# Fitting a minibinder to a Deinococcus DinB-like protein

The starting design is a 64-residue minibinder that lays its first and third helices, plus the loop leading into helix 3, against a mostly helical face of a DinB-like domain-containing protein from Deinococcus. All structures and binding changes here are computed predictions, unconfirmed by measurement.

Target: MNRLMQQRTHMIDLTHSLRDDVFKAISGSDLEFSPGADAHTLRGLLLQQADIQAAYAQSFRTLHLSFGEATPDQQQSAQELQEHFARLDAELLAALDALSDDDLKRPHDPRGLKAPGYTVETSFYTYRESVLIFAARASVYLRALGREVPALTKSFVG

Starting binder: SKEEKIIKVQKTAVSILARYFLAKISGDDGYKKIFKEFREFIKKNKDMGVFPHEEILEFFILNF

Backbone model:
Amino acid sequence: MNRLMQQRTHMIDLTHSLRDDVFKAISGSDLEFSPGADAHTLRGLLLQQADIQAAYAQSFRTLHLSFGEATPDQQQSAQELQEHFARLDAELLAALDALSDDDLKRPHDPRGLKAPGYTVETSFYTYRESVLIFAARASVYLRALGREVPALTKSFVG
Amino acid sequence: SKEEKIIKVQKTAVSILARYFLAKISGDDGYKKIFKEFREFIKKNKDMGVFPHEEILEFFILNF
């Protein structure tokens, strides 16, 4: 078990709770909400985060991060999105668990951009950052909807 | 530990971004200064490898 997976509770599970807490704070109709004409709907934010997570899980197996086509809004329900994230979480954890400590030091290619010192471990931290950014964006949506921002989210983003 | 330091820096960076997103959606022109604050904080903490790649940042932040 690599040292990042040895710290799974803080490195992954707590971070994913920030995402999961959004589902506890909303009703299904809130998924249609957008705070402005050019802003994503809340469903769009969630779909974007799911696409990001799938790309990172693949990248830990391939050592190359790339983003495919955006998943379209097909009016997915909150339950369908939660089930999708459960599958993505299992895939991500399997990919990370297959890494050794030596694998964490290996060079990683973020979209073919040459970044000296960008390793598999660096890529893991940028995945974690994507979830934190999602939580920050979602907190603004929840406030605009008049929903309570979850306590864990407040502890991270204010 | 190294992990704990990275987590703390990430948390601080994301709290600045939350202020940025809130200001931007509220029509507060101060959002540009807050984003500059974010960029300066990341640069100051470059050694930690937090938010290391501008294209990824643009993907996550500027498509808000």
């Amino acid at each position: 078990m690599n040292r990042l997976m040895q710290q799974r509770t803080h490195m992954i599970d707590l971070t994913h709770s920030l995402r999961d807490d959004v589902f506890k704070a909303i009703s299904g109709s809130d998924l249609e909400f957008s705070p402005g004409a050019d802003a994503h709907t809340l469903r769009g934010l969630l779909l974007q985060q799911a696409d990001i997570q799938a790309a990172y899980a693949q990248s830990f197996r391939t050592l190359h991060l790339s983003f495919g086509e955006a998943t379209p809004d097909q009016q997915q329900s909150a339950q369908e999105l939660q089930e999708h994230f459960a599958r993505l979480d299992a895939e991500l954890l399997a990919a990370l668990d297959a890494l050794s400590d030596d694998d964490l030091k290996r060079p990683h290619d973020p979209r073919g951009l040459k970044a000296p010192g960008y390793t598999v471990e660096t890529s893991f931290y940028t995945y974690r950052e994507s979830v934190l950014i999602f939580a920050a964006r979602a907190s603004v949506y929840l406030r605009a909807l008049g929903r309570e921002v979850p306590a864990l989210t407040k502890s991270f983003v204010g | 530990s190294k992990e704990e330091k990275i987590i703390k820096v990430q948390k601080t960076a994301v709290s600045i971004l939350a202020r940025y997103f809130l200001a931007k959606i509220s029509g507060d022109d101060g959002y540009k200064k807050i984003f500059k604050e974010f960029r300066e904080f990341i640069k100051k903490n470059k050694d930690m490898g937090v938010f290391p790649h501008e294209e990824i940042l643009e993907f996550f932040i500027l498509n808000f």

Binder helix 1 follows a hydrophobic strip formed by the target's L132, I133, A136, F156 and V157. The binder's loop residue F51 rests on target E129 and I133, and helix 3 reaches toward target I52. Each step makes swaps in the template, meaning the best design so far. Swapped positions always belong to the binder, and the residues they touch belong to the target.

## Helix 1, the loop and helix 3

Step 1 swaps I to L at position 7, where the isoleucine sits against M11 and R128. This is predicted to favor complex formation, and L7 joins the template. The leucine meets F156 instead, while binder E3 loses its salt bridge and binder K11 a hydrogen bond. Leucine's different branching may suit the aromatic ring, though the contacts don't fully explain the gain.

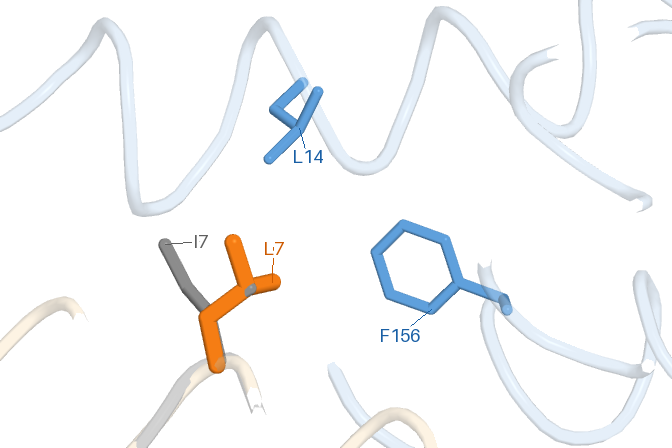
I to L at position 7 near L14 and F156, with the old side chain gray, the new one orange and target residues blue. Here and below, any dashes link polar atoms that lie close in one sampled model; the text counts only contacts that most of the models share.

Step 2 swaps F to D at position 51 and L to K at position 57. Both originals touch E129 and I133, and L57 also meets T126. Predicted binding is much lower, with no reliable placement of the binder. Putting charges over I133, including an acid beside E129, probably costs too much.

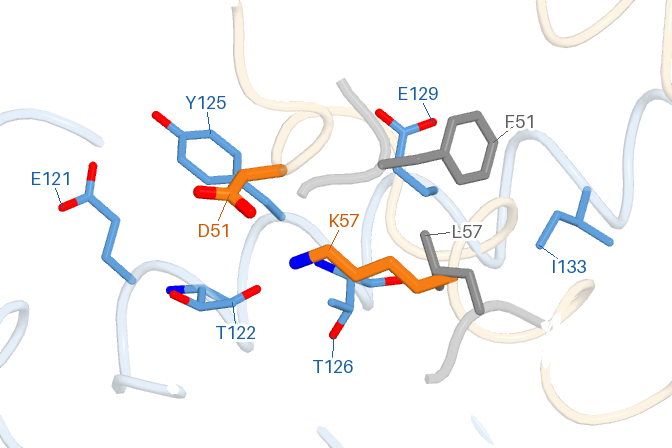
F to D at position 51 and L to K at position 57, with target T126, E129 and I133.

Step 3 swaps I to V at position 56, which touches L113 and Y118, and F to L at position 60, which touches Y56 and F67. The pair strengthens the modelled association, and both enter the template. V56 now meets P110 and Y118, and L60 lies among I52, F67 and S130. Smaller hydrophobes may seat helix 3 better, but either swap could be responsible.

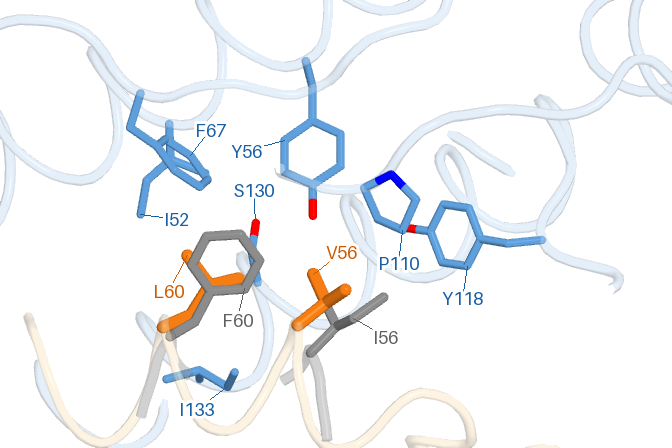
I to V at position 56 and F to L at position 60, with target I52, F67, P110 and Y118.

## The hydrophobic strip and the binder's tail

Step 4 swaps A to F at position 18, which faces A136 and V157, and F to D at position 21, which covers I133, A136 and R137. In the prediction this strongly disfavors complex formation, and no trustworthy pose emerges. The new ring may crowd a tight spot, while the aspartate removes hydrophobic cover.

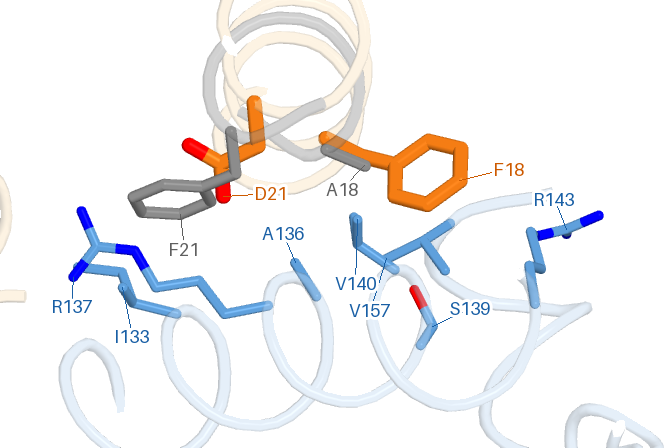
A to F at position 18 and F to D at position 21, with target I133, A136, R137 and V157.

Step 5 swaps V to L at position 14, which touches L132 and F156, and I to Q at position 25, which touches P35. Computed binding is far lower. Both keep their partners and L14 adds V157, but binder L7, S15 and A18 each lose packing. The longer leucine may be propping helix 1 off the surface.

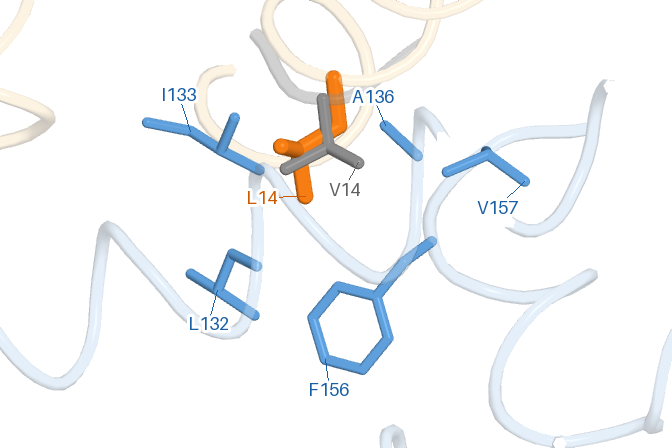
V to L at position 14, with target L132, F156 and V157.

Step 6 swaps F to L at position 59, next to F67 and R111, and F to I at position 64, next to Q48, I52 and F67. This weakens the predicted association. L59 keeps its neighbors, whereas I64 loses F67 and moves its backbone hydrogen bond from R137 to H40. The smaller side chains plausibly cover this patch less well.

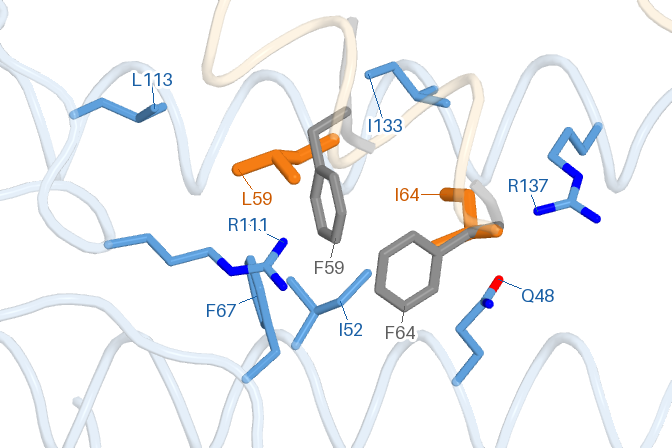
F to L at position 59 and F to I at position 64, with target Q48, I52 and F67.

Step 7 swaps Q to V at position 10, which lies on L132 and F156, and L to V at position 17, which grazes I133 and A136. The pair is expected to disfavor complex formation heavily, and the binder's position becomes uncertain. Valine is short and a relatively poor helix former, so both reach and helix stability may suffer.

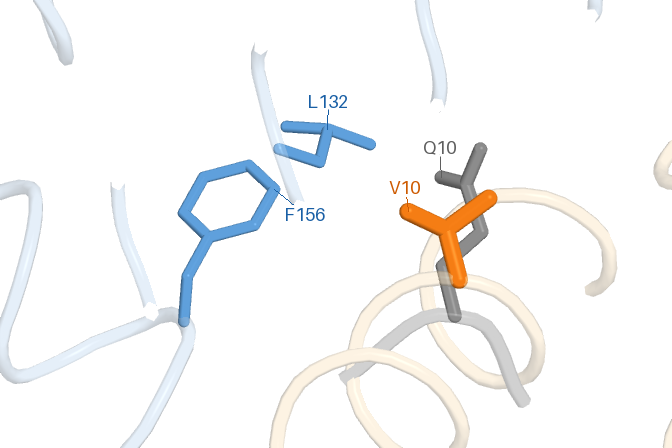
Q to V at position 10, with target L132 and F156.

## The loop over target E129 and its flanking helices

Step 8 swaps L to F at position 7, which touches F156, and F to R at position 51, which covers E129 and I133 and hydrogen-bonds to E129 through its backbone. Predicted binding drops sharply. F7 adds L14, but R51 only brushes T122 and Y125. No salt bridge to E129 forms, so the lost loop packing probably goes uncompensated.

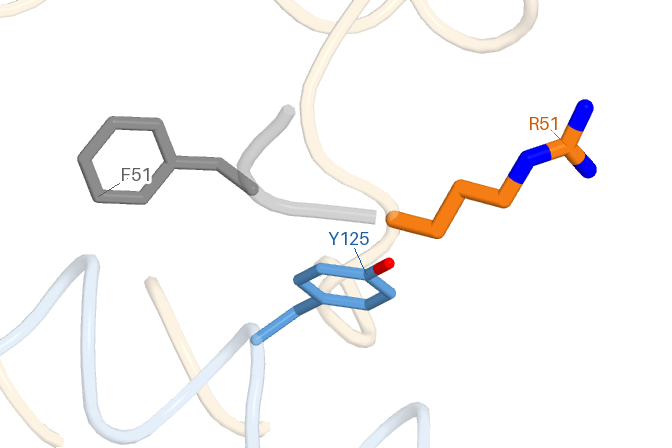
F to R at position 51, with target Y125.

Step 9 swaps S to I at position 15, beside V157, and F to N at position 51, over E129 and I133. This greatly weakens the computed association and leaves no dependable pose. Asparagine likely cannot replace the ring's surface, and isoleucine may crowd V157.

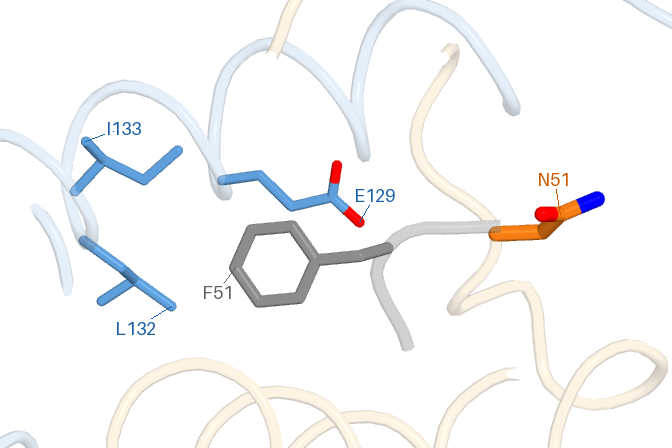
F to N at position 51, with target E129, L132 and I133.

Step 10 swaps L to K at position 60, which touches I52, F67 and S130, and F to M at position 64, which touches Q48, I52 and F67. Predicted complex formation seems essentially unaffected, so the template stays. K60 packs against I52, I133 and F134 and hydrogen-bonds to Q49 and the S130 backbone, while M64 finds A39 and Y141. These gains may offset placing a positive charge near R137.

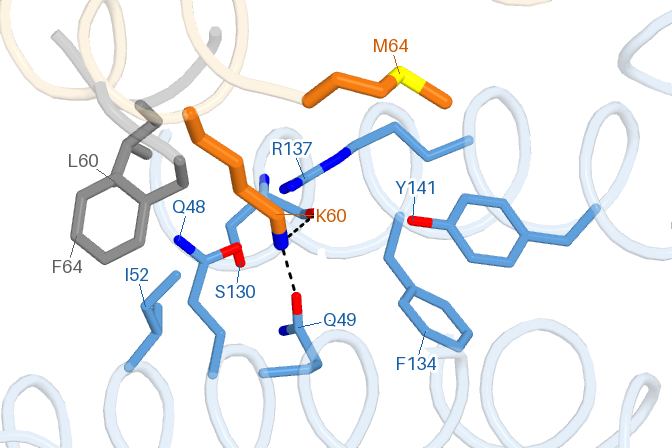
L to K at position 60 and F to M at position 64, with target Q49, S130, R137 and Y141.

Step 11 swaps S to I at position 15, beside V157, and L to Y at position 57, against T126 and E129. Modelled binding is much lower, and the binder finds no convincing seat. Either larger side chain could be too bulky.

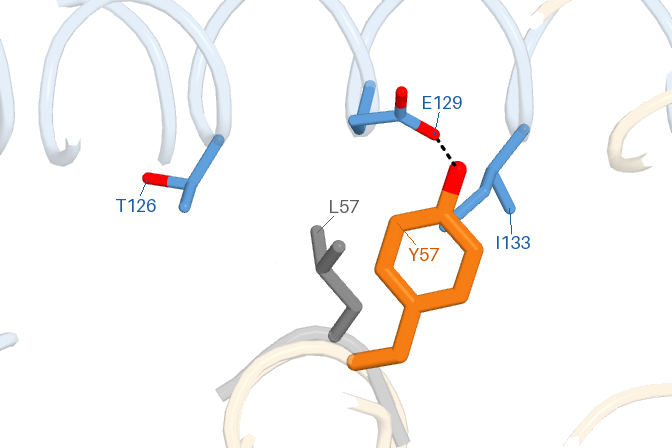
L to Y at position 57, with target T126, E129 and I133.

Step 12 swaps only A to D at position 18, whose methyl group meets A136 and V157. This severely weakens the predicted association. D18 gains a salt bridge to R143 and keeps V157 but leaves A136. The ion pair apparently cannot repay the cost of stripping water from a carboxylate on this hydrophobic surface.

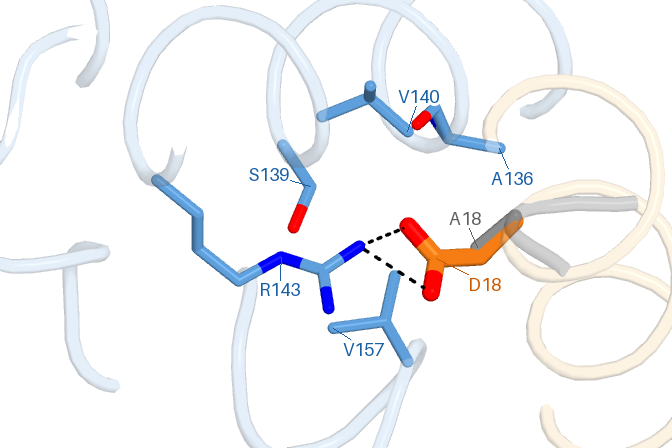
A to D at position 18, with target A136, R143 and V157.

Step 13 swaps K to L at position 11, which touches S155 and F156, and F to Y at position 51, over E129 and I133. The prediction has this strongly disfavoring the complex. L11 meets L132 and F156, and Y51 hydrogen-bonds to E129 but loses I133. Even one hydroxyl may displace the ring, though L11 could share the blame.

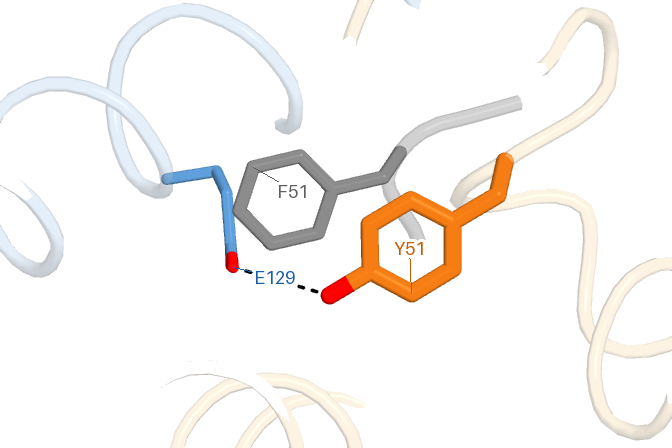
F to Y at position 51, with target E129.

Step 14 swaps F to M at position 51, on that same patch, and F to L at position 59, against F67 and R111. Expected binding is far lower. The binder shifts, M51 just skims T126, and L59 trades its packing for a backbone hydrogen bond to Q48. This suggests that hydrophobicity alone cannot stand in for the two rings.

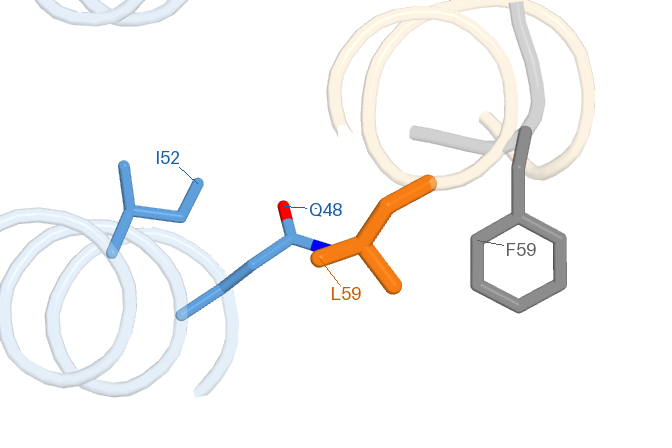
F to L at position 59, with target Q48 and I52.

Step 15 swaps F to N at position 51, over E129 and I133, and E to I at position 55, which scarcely reaches L113. The modelled association weakens drastically, with no credible pose. A hydrophobe at the rim seems unable to make up for the missing ring.

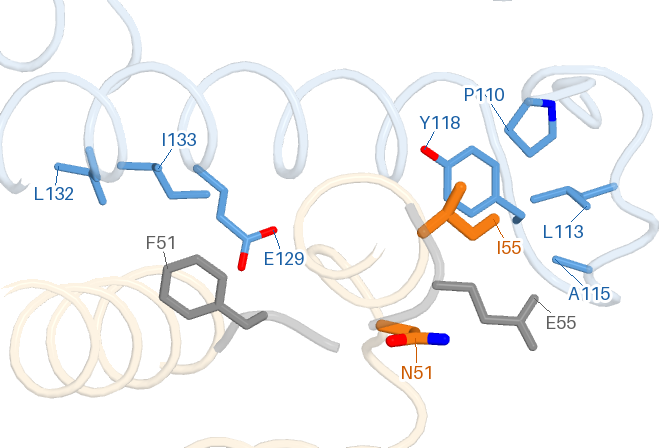
F to N at position 51 and E to I at position 55, with target L113, E129 and I133.

Step 16 swaps L to W at position 7, on F156, and F to K at position 51, on E129 and I133. This is computed to disfavor complex formation strongly, and the docking is unresolved. Tryptophan may be oversized, and lysine probably replaces the ring no better than arginine.

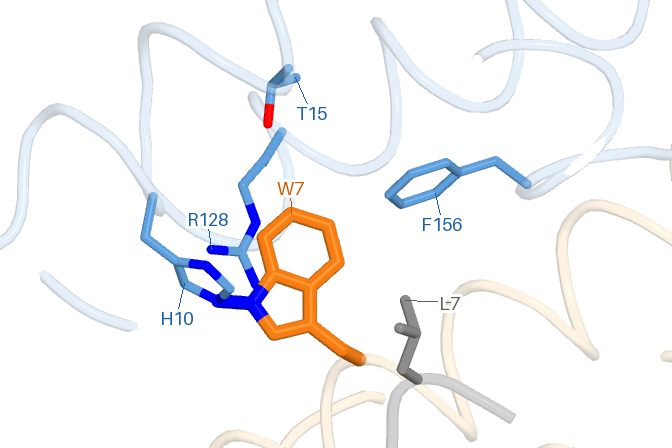
L to W at position 7, with target H10, R128 and F156.

Step 17 swaps F to H at position 51, again over E129 and I133, and E to D at position 55, at the edge of L113. Predicted binding is much lower. D55 still grazes L113, but H51 holds no lasting contact, which points to the smaller, more polar ring as the likelier cause.

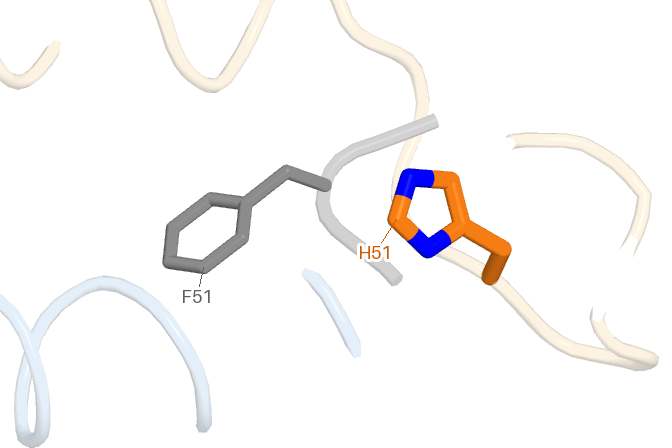
F to H at position 51, with no target residue close enough to draw.

Step 18 swaps L to K at position 7, on F156, and V to H at position 50, lightly touching E129. This greatly weakens the predicted association, and the binder cannot be placed reliably. A charge beside F156 or a disturbed loop could each explain it.

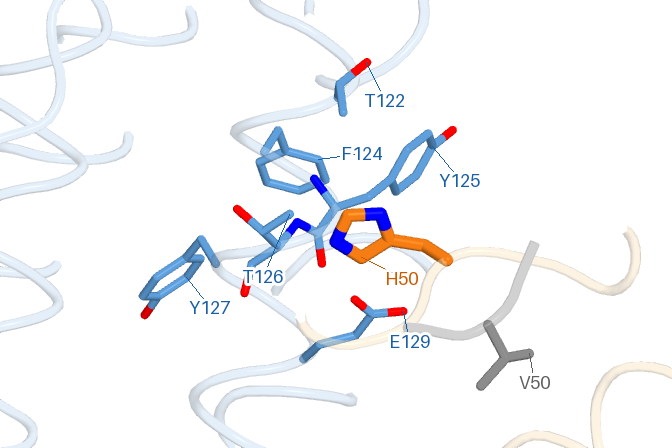
V to H at position 50, with target Y125, T126 and E129.

Step 19 swaps Q to D at position 10, which lies on L132 and F156, and A to F at position 13, which has no consistent partner. The pair is predicted to favor complex formation, and both join the template. D10 forms a salt bridge with R128 and keeps L132, while F13 spreads over E129, L132 and I133. Binder F51 gives up I133 and its backbone hydrogen bond. The ion pair and the new ring may both help, but their shares cannot be separated.

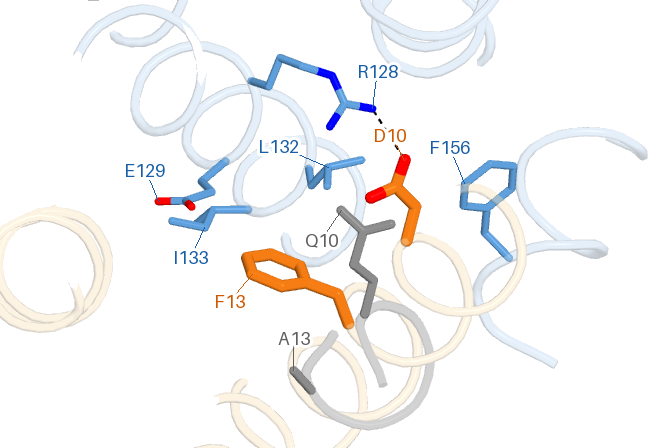
Q to D at position 10 and A to F at position 13, with target R128, E129, L132 and I133.

## The whole interface

The best design carries L7, D10, F13, V56 and L60. Its interface is modelled with confidence, and its predicted binding is far better than the starting design's.

Final binder: SKEEKILKVDKTFVSILARYFLAKISGDDGYKKIFKEFREFIKKNKDMGVFPHEEVLEFLILNF

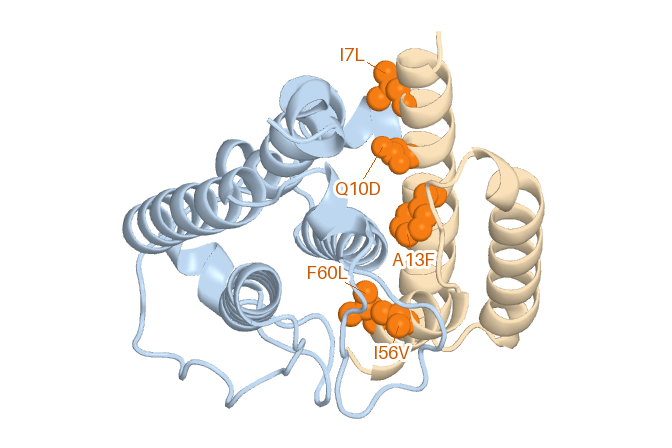
The final complex, with the target pale blue, the binder pale orange and changed side chains as orange spheres.

The predictions favor a closely fitted helix 1 along the target's hydrophobic strip. That means leucine at binder position 7 against F156, phenylalanines at 13 and 21 around I133, and an acid at 10 within reach of R128. Keep binder V14, S15 and A18 compact, and avoid aspartate at 18 despite the salt bridge it offers.

In the loop, the predictions favor keeping F51 on target E129. Every design replacing it fares far worse, whether the substitute is charged, polar, methionine or tyrosine, although each also carries a second swap.

On helix 3 and the tail, they favor modest hydrophobes at 56, 57 and 60 and phenylalanines at 59 and 64, with K60 and M64 tolerated as a pair. Across the interface, be wary of giving up snug nonpolar packing to gain a hydrogen bond or a charge.